Variants of a minibinder against a Trichococcus RNase H domain protein

A tyrosine on an exposed strand sits at the middle of this site on the RNase H type-1 domain-containing protein from Trichococcus. Nothing here has been tested at the bench: structures and effects on binding are all computed.

Target sequence: MIKLFVDGAATGKEGYAAIGVLIVEDGVQEQLGLPLEARMDNHQAEFEALLYGLRHLKKQNKQNQLVFCYTDSKLVAESIRKKYTKKAGHKLYLEETLQELAAFTNFYLEWIPEKENKGADNLAKKALYQLTKKKK

Starting binder, 85 residues: QPFFHVVSDDAFSRVQRRLIAILEERGGRLTDAEVERIVREAEEEYRRAHEALGEVGTAEYRENMAFLLAFMDAVRERVRRLRAQ

Predicted complex (target, then binder):
């Protein structure tokens, strides 16, 4: 049984971006804070965080486990629920996310308030701060 | 078969979080009778929430109930695995 918390952060509409991914499995935590190479907005960074979490679990051959995924992005959760977005800048991210999700057999995604996602949020913000500090 | 679900229903979220919390607290110490009681009560709670809104006959309700039942099967399997450890 796996809890997967994801969060993305960016410095603007086409800014520096980073992700936070917190994985809890049987009381053991894996904490990932990673800078992203591409410039993007906050919503795109949120998709990237989820994509990274999905790909990370697949690499570990855990796609058939019971997975509870939490995001504080209503836009990401609703886009996936509807399997649709009207925003051209999100369409490719949504398509890739749905493609990755197709490998999972017991995956539940739920929106949570930001205050309930502080672990992933802190990882993303720390990685973003370090990325922007280096670019100066 | 690939199976993912986006929880967008307050009753589903409430029921699922309660079952997760019970698994985390009790784990393999749950008996089969306790597991069956807990999942039956969760199913009834979900059904009653949607009956009150006239939603039980909808395609959306049937899809959500199928995911909830799949989750309950995963709970049963998880308890069996923990008990064997």
């Amino acid at each position: 049984m796996i809890k997967l918390f994801v969060d993305g952060a960016a410095t603007g509409k086409e800014g520096y971006a980073a992700i936070g991914v917190l994985i809890v499995e049987d009381g053991v935590q894996e904490q990932l804070g990673l800078p992203l190479e591409a410039r993007m907005d906050n919503h795109q960074a949120e998709f990237e965080a989820l994509l990274y979490g999905l790909r990370h679990l697949k690499k570990q051959n855990k796609q058939n486990q019971l997975v509870f995924c939490y995001t504080d992005s209503k836009l990401v959760a609703e886009s996936i629920r509807k399997k649709y977005t009207k925003k051209a800048g999100h369409k490719l991210y949504l398509e890739e996310t749905l493609q990755e999700l197709a490998a999972f057999t017991n995956f539940y995604l739920e929106w949570i308030p930001e205050k309930e996602n502080k672990g992933a949020d802190n990882l993303a913000k720390k990685a973003l701060y370090q990325l922007t500090k280096k670019k100066k | 078969q690939p199976f993912f679900h986006v929880v967008s229903d307050d009753a589903f979220s409430r029921v699922q979080r309660r079952l997760i919390a019970i698994l985390e607290e009790r784990g393999g110490r749950l008996t089969d009778a306790e597991v069956e009681r807990i999942v039956r009560e969760a199913e009834e709670e979900y059904r009653r929430a949607h009956e009150a809104l006239g939603e039980v006959g909808t395609a959306e309700y049937r899809e959500n109930m199928a995911f909830l039942l799949a989750f309950m099967d995963a709970v049963r399997e998880r308890v069996r695995r923990l008990r064997a450890q």

That tyrosine is target Tyr108. The binder's strand, residues 3 to 6, pairs with the target backbone on either side of it, at Phe107 and Leu109, and sets Phe4 and Val6 against target Ile80. Binder helices 1 and 3 cover target Phe68 and Tyr108, with salt bridges around the rim. All swaps are in the binder, and the start serves as the first running best.

Gln1Arg with Val7Tyr is strongly disfavored by the calculation. Binder Val7, just past the strand, lies against target Tyr108 and Glu110 and shares a backbone hydrogen bond with Leu109, while binder Gln1 only grazes the target. Tyrosine may be too bulky here, but the mutant cannot be placed reliably enough to tell.

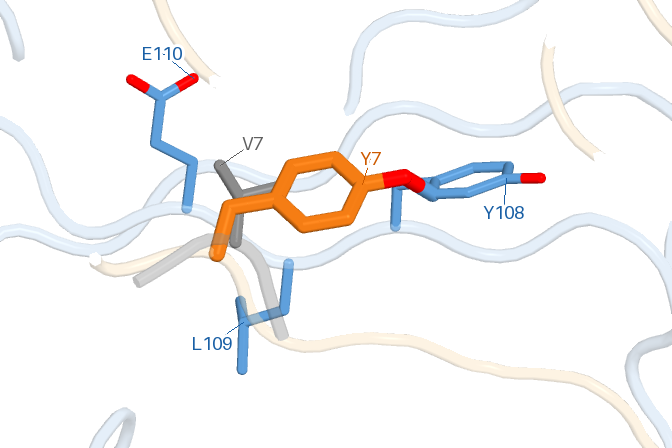
Val7Tyr, with the old side chain gray, the new one orange, and target Tyr108, Leu109 and Glu110 blue. Here and below, any dashes link polar atoms that lie close in one sampled model; only those that persist from model to model count as bonds in the text.

Ala70Arg and Phe71Leu, in helix 3, are predicted to strengthen binding. Where alanine hardly reaches the target, arginine donates a hydrogen bond to the backbone of target Thr105. The smaller leucine gives up target Leu66 but keeps Phe68 and Tyr108. Either swap could be responsible, and both enter the running best.

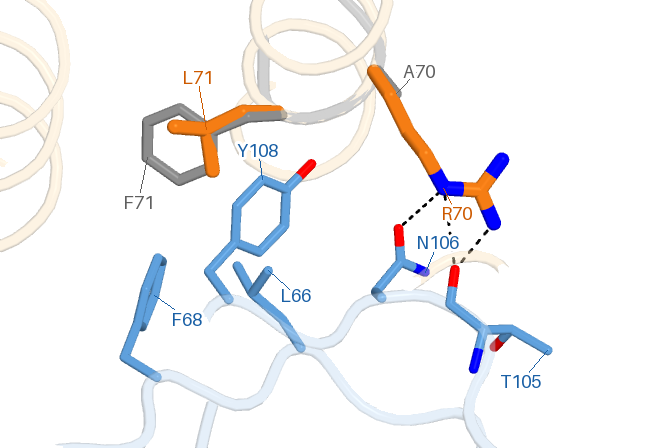
Phe71Leu and Ala70Arg beside target Leu66, Phe68, Thr105 and Tyr108.

The mutant combining Ile20Leu, Leu23Ile and Leu71Trp is predicted to be very damaging. The replaced side chains form a nonpolar surface over target Met1, Phe68 and Tyr108. Tryptophan might crowd it, though there is no trustworthy model of the complex to show this.

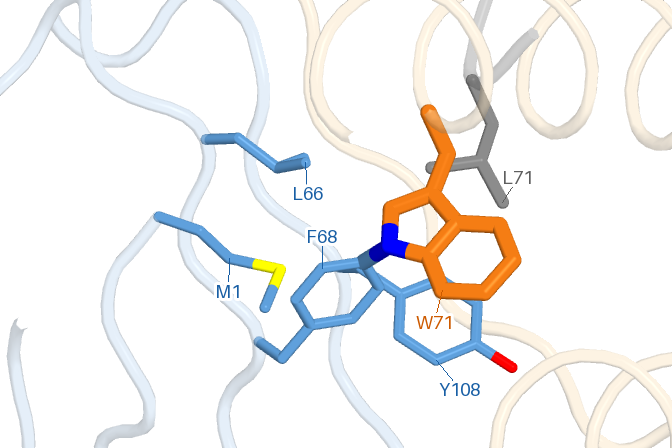
Leu71Trp with target Met1, Leu66, Phe68 and Tyr108.

Together, Phe4Tyr, Val6Ile and Arg70Glu are predicted to weaken binding greatly. Binder Phe4 occupies a pocket lined by target Ile80, Lys83, Leu98, Leu101 and Phe107, of which tyrosine here keeps only Leu101 and Phe107. Isoleucine retains valine's partners, while glutamate cannot donate arginine's bond to target Thr105. No single swap can be blamed.

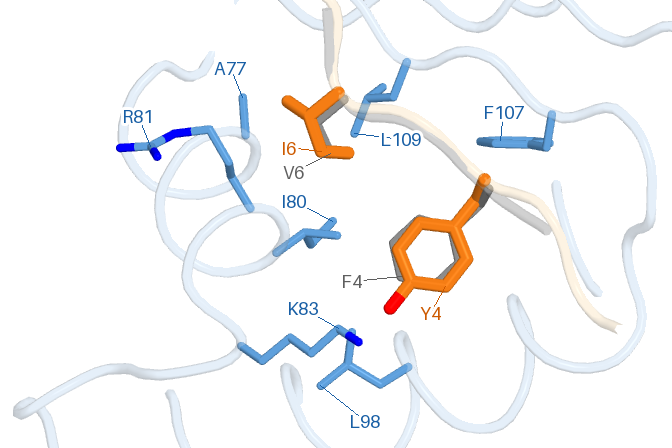
Phe4Tyr and Val6Ile among target Ile80, Arg81, Phe107 and Leu109.

The calculation heavily disfavors Phe4Asn with Val6Phe. The small, polar asparagine touches only target Leu101. The ring at position 6 leaves target Ile80 and spreads to Ala77, Glu110 and Trp111, so this wider reach comes with a poorly filled pocket.

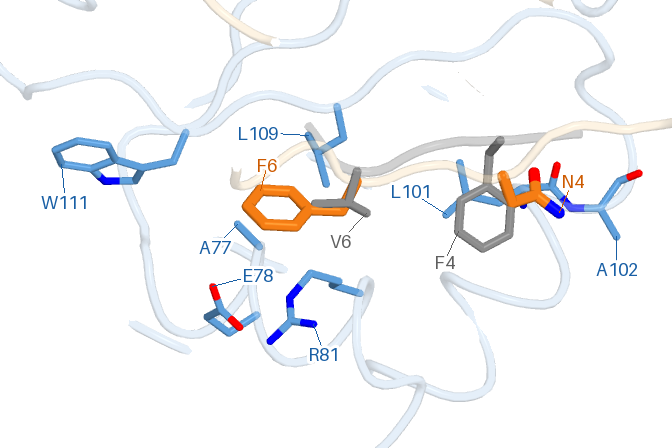
Val6Phe and Phe4Asn near target Ala77, Arg81, Leu101 and Trp111.

For His5Phe, Gln16Met and His50Ala, the prediction is much weaker binding. Position 5 keeps its strand pairing, and position 50 lies outside the interface. Residue 16 moves from target Phe68 to Tyr108, which loses its hydrogen bonds to the binder backbone at 67 and 71. This suggests a disturbed fit around the tyrosine.

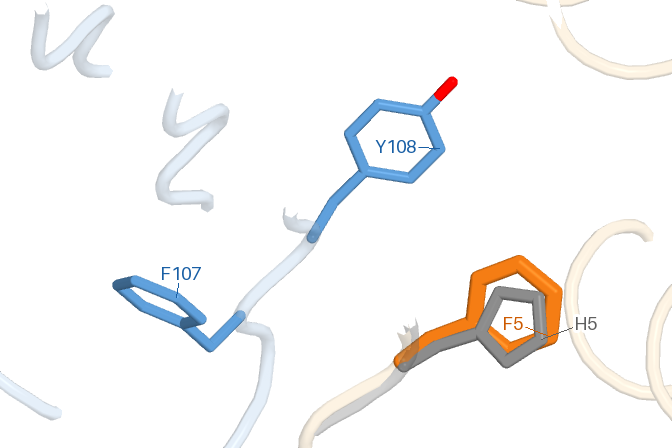
His5Phe next to target Phe107 and Tyr108.

Phe4Trp with Val7Asp is predicted to do severe damage. Despite its size, tryptophan contacts only target Ile80, perhaps because it cannot settle into the pocket. Aspartate loses valine's backbone bond to target Leu109 and its contact with Glu110, whose negative charge may repel it.

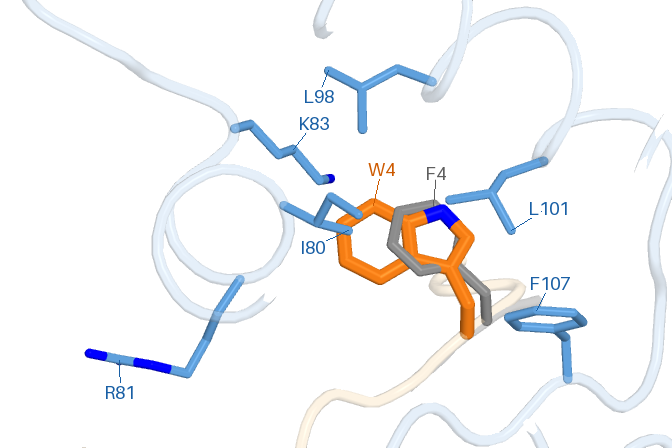
Phe4Trp with target Ile80, Lys83, Leu98, Leu101 and Phe107.

Pairing Phe4Ser with Ala74Thr is sharply disfavored by the calculation. Threonine rests on target Leu66 as alanine does, whereas serine retains only Phe107 of the target pocket. Lost nonpolar burial is the likelier cause.

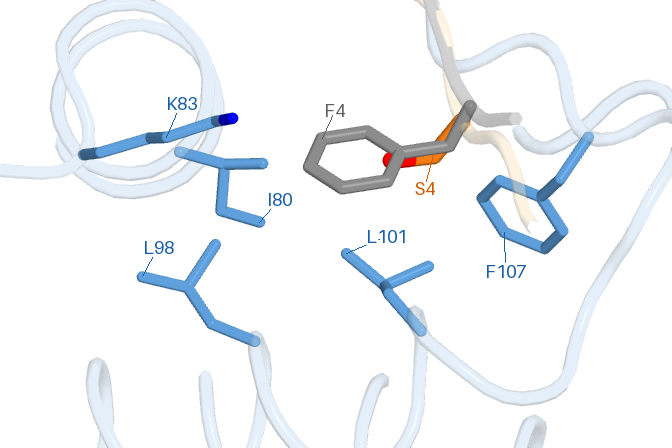
Phe4Ser amid target Ile80, Leu98, Leu101 and Phe107.

His5Phe and Ser13His are predicted to weaken binding substantially. The strand stays paired, position 5 still lies on target Tyr108, and the new histidine preserves serine's hydrogen bond to target Glu110. The contacts do not explain the result, although His5Phe is now common to two disfavored mutants.

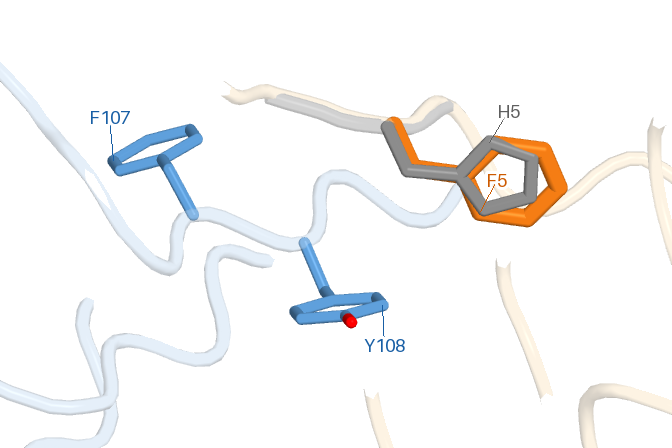
His5Phe alongside target Phe107 and Tyr108.

Val6Trp with Val7Lys is predicted to be highly damaging. Tryptophan leaves valine's seat among target Ile80, Arg81 and Leu109 for Ala77 and Glu78. Lysine gains a salt bridge to target Glu116 but loses the backbone bond to Leu109. Binder Phe4 and His5 both part from target Phe107, suggesting that the larger side chains displace the strand.

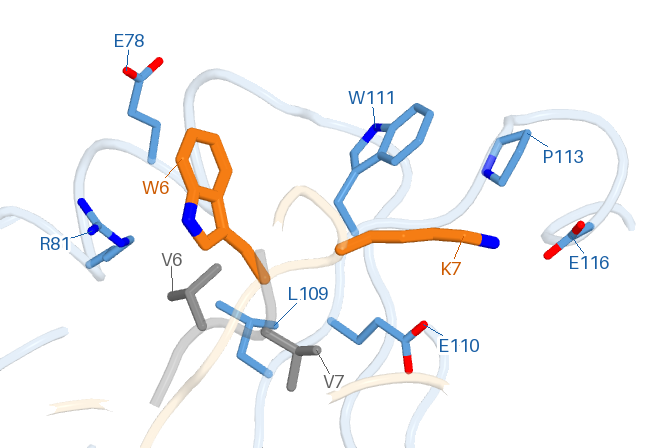
Val6Trp and Val7Lys near target Glu78, Trp111 and Glu116, with the old binder laid onto the new pose.

A large loss of binding is predicted for Phe4Leu with Gln16His. Histidine keeps target Phe68 and adds a hydrogen bond to Glu110, but leucine misses target Ile80, Lys83 and Leu98. Binder Leu71 also stops packing against target Tyr108. Nonpolar character alone may not suffice at position 4.

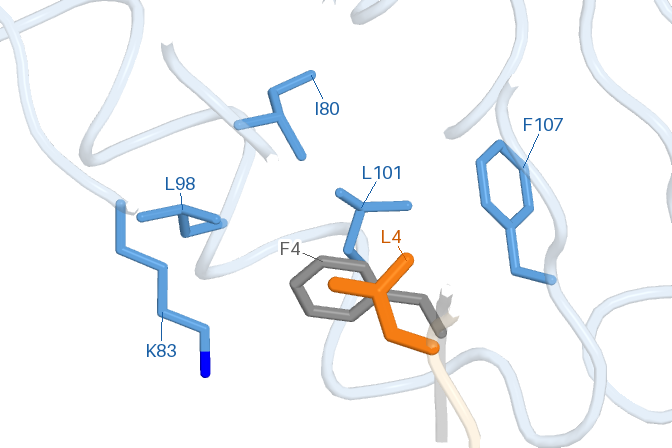
Phe4Leu with target Ile80, Lys83, Leu98, Leu101 and Phe107.

The mutant carrying Val6Asp and Arg78Glu is strongly disfavored by the calculation. Aspartate loses target Ile80 and only brushes Arg81 and Leu109, plausibly because a carboxylate is costly to bury. In helix 3, residue 78 trades its salt bridge with target Asp26 for contact with Met1, including a hydrogen bond to that residue's backbone.

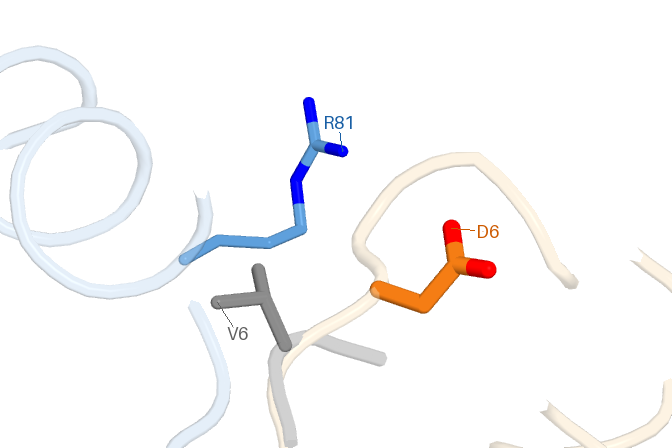
Val6Asp beside target Arg81, with the old binder overlaid on the new pose.

Pro2Leu, Phe67Tyr and Arg78Glu are predicted to be advantageous, and this mutant becomes the running best. Binder Glu78 again bonds to target Met1, despite the like charge of target Asp26 nearby. The binder's Arg81 now pairs with that aspartate, possibly easing the repulsion. Position 67 keeps its contacts with target Tyr108, while leucine loses proline's contact with target Ala102. Credit cannot be divided, but the result points to Val6Asp as the previous mutant's liability.

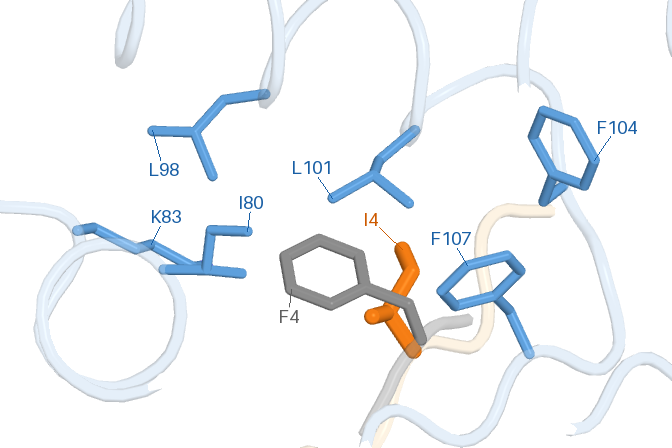
Phe4Ile with target Ile80, Leu98, Leu101 and Phe107.

Correction of order: the Phe4Ile mutant, which also carries Ala74Thr, comes before the three swaps just described and is compared with the earlier running best, which holds only Ala70Arg and Phe71Leu. It is predicted to weaken binding greatly. Isoleucine reaches only target Leu101 and Phe107, and although threonine adds a hydrogen bond to target Asn106, binder Leu71 loses its backbone bond to target Tyr108. Neither swap is kept, so the design with Pro2Leu, Phe67Tyr and Arg78Glu goes forward.

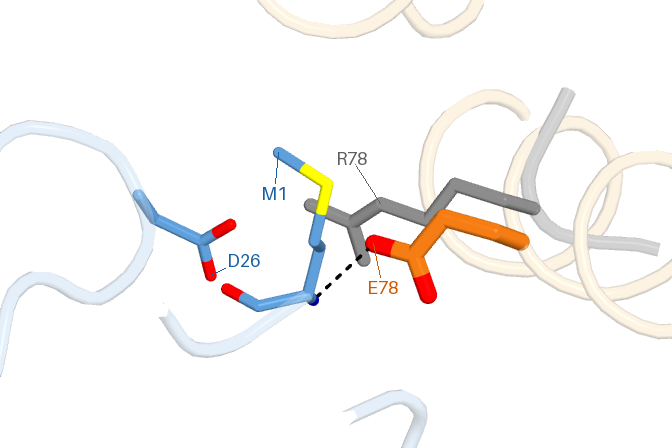
Arg78Glu with target Met1 and Asp26.

Leu2Pro with Tyr67Ala is favored by the calculation, and both swaps join the running best. The restored proline meets target Ala102, and binder Phe3 regains backbone bonds to target Phe104 and Phe107, so proline's rigidity may help seat the strand. Residue 67 bonds to target Tyr108 through its backbone, which alanine can do without a ring.

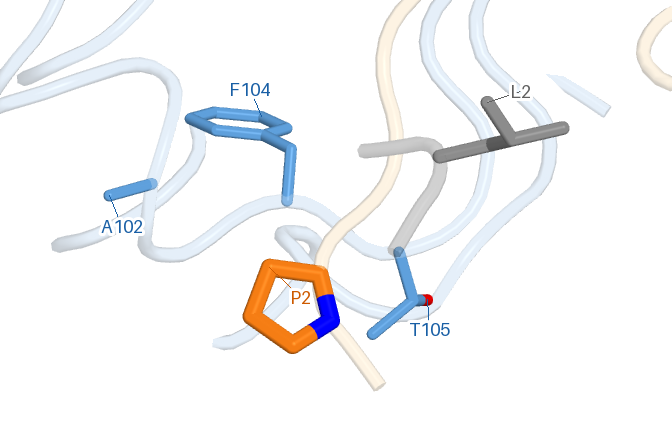
Leu2Pro near target Ala102, Phe104 and Thr105, with the old binder laid onto the new pose.

Phe12Leu and Arg81Met are predicted to be tolerated, leaving the running best unchanged. Leucine drops the ring's contact with target Tyr108, and methionine loses a marginal one with target Gln65. Neither seems essential, though binder Val7 may compensate by settling against the tyrosine.

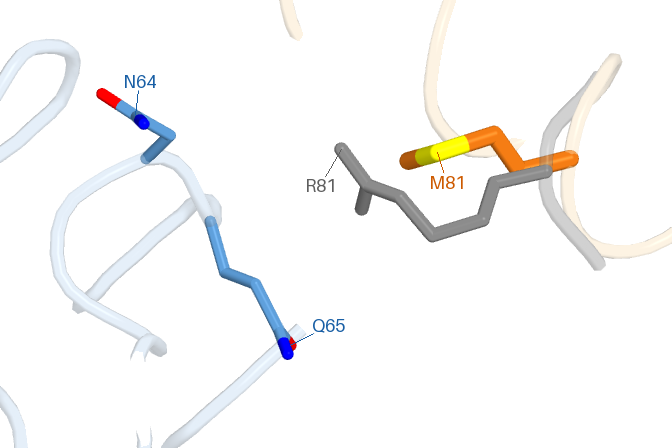
Binder Arg81Met near target Asn64 and Gln65.

Predicted binding hardly changes with Gln16Ala and Ile20Val, and neither is carried forward. Alanine gives up a hydrogen bond to target Glu110 and most of the contact with Phe68. Valine keeps target Met1 and Phe68 and adds Lys3, so this part of helix 1 appears to accept smaller side chains.

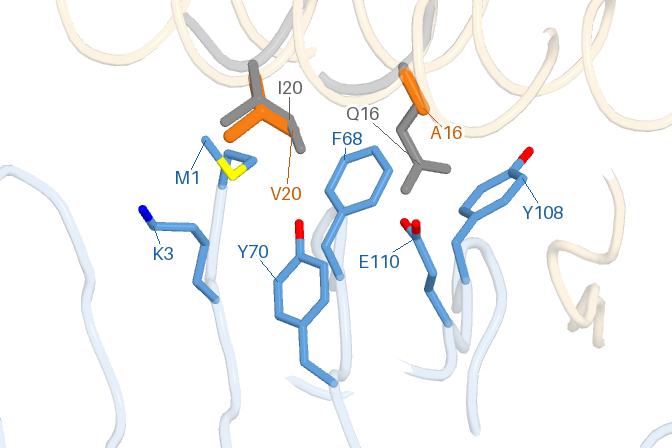
Ile20Val and Gln16Ala with target Met1, Lys3, Phe68 and Glu110.

Phe4Tyr with Ser13Arg is neutral in the calculation, so the running best stands. This time tyrosine keeps target Ile80 as well as Leu101 and Phe107. Arginine replaces serine's hydrogen bond to target Glu110 with a salt bridge, while binder Gln16 loses its own bond there. Tyrosine may be acceptable in itself, or the salt bridge may offset its cost.

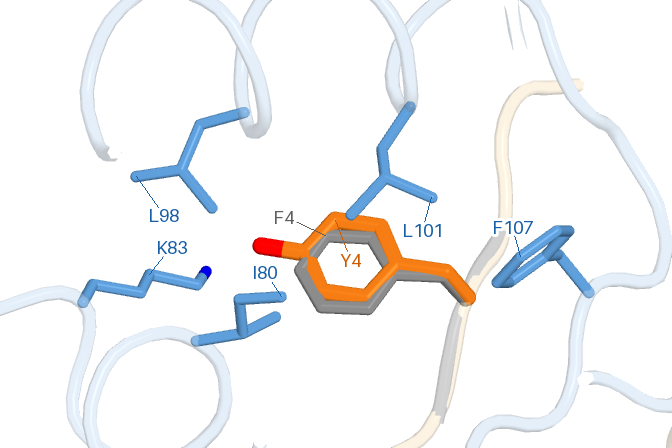
Phe4Tyr among target Ile80, Lys83, Leu98, Leu101 and Phe107.

The best design overall differs from the start by Phe67Ala, Ala70Arg, Phe71Leu and Arg78Glu. The calculation favors it over the start by a wide margin and models its interface with confidence.

Final binder: QPFFHVVSDDAFSRVQRRLIAILEERGGRLTDAEVERIVREAEEEYRRAHEALGEVGTAEYRENMAALLRLMDAVREEVRRLRAQ

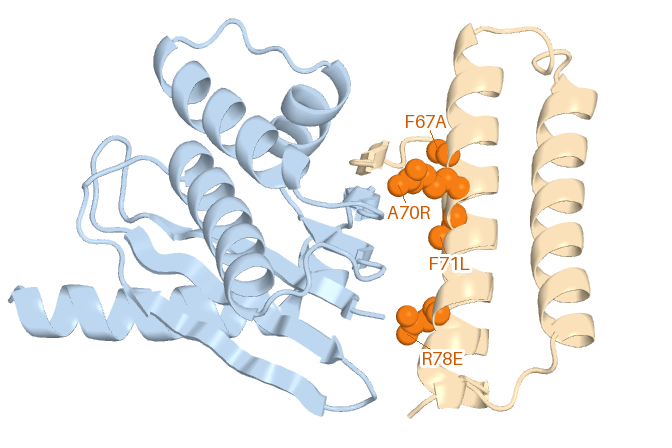
The whole final complex, with the target pale blue, the binder pale orange and the side chains that differ from the start as orange spheres.

The predictions favor a binder strand paired along target Phe104, Phe107 and Leu109, preceded by proline at position 2. They favor phenylalanine at position 4 to fill the pocket around target Ile80 and Leu101, histidine at 5, and compact valines at 6 and 7. Smaller residues or tryptophan at 4, phenylalanine at 5, and bulky or charged residues at 6 and 7 are best avoided, though each was tried only alongside other swaps. Tyrosine at 4 depends on its company.

On the helices, the favored design has nonpolar side chains at 20 and 71 over target Phe68, hydrogen-bond donors or positive charge at 13 and 17 facing target Glu110, and glutamate at 24 opposite target Lys3. Arginine at 70 and glutamate at 78 reach the target backbone at Thr105 and Met1, respectively. Positions 12, 16 and 67 appear more forgiving, and each accepts a smaller side chain in the combinations modelled.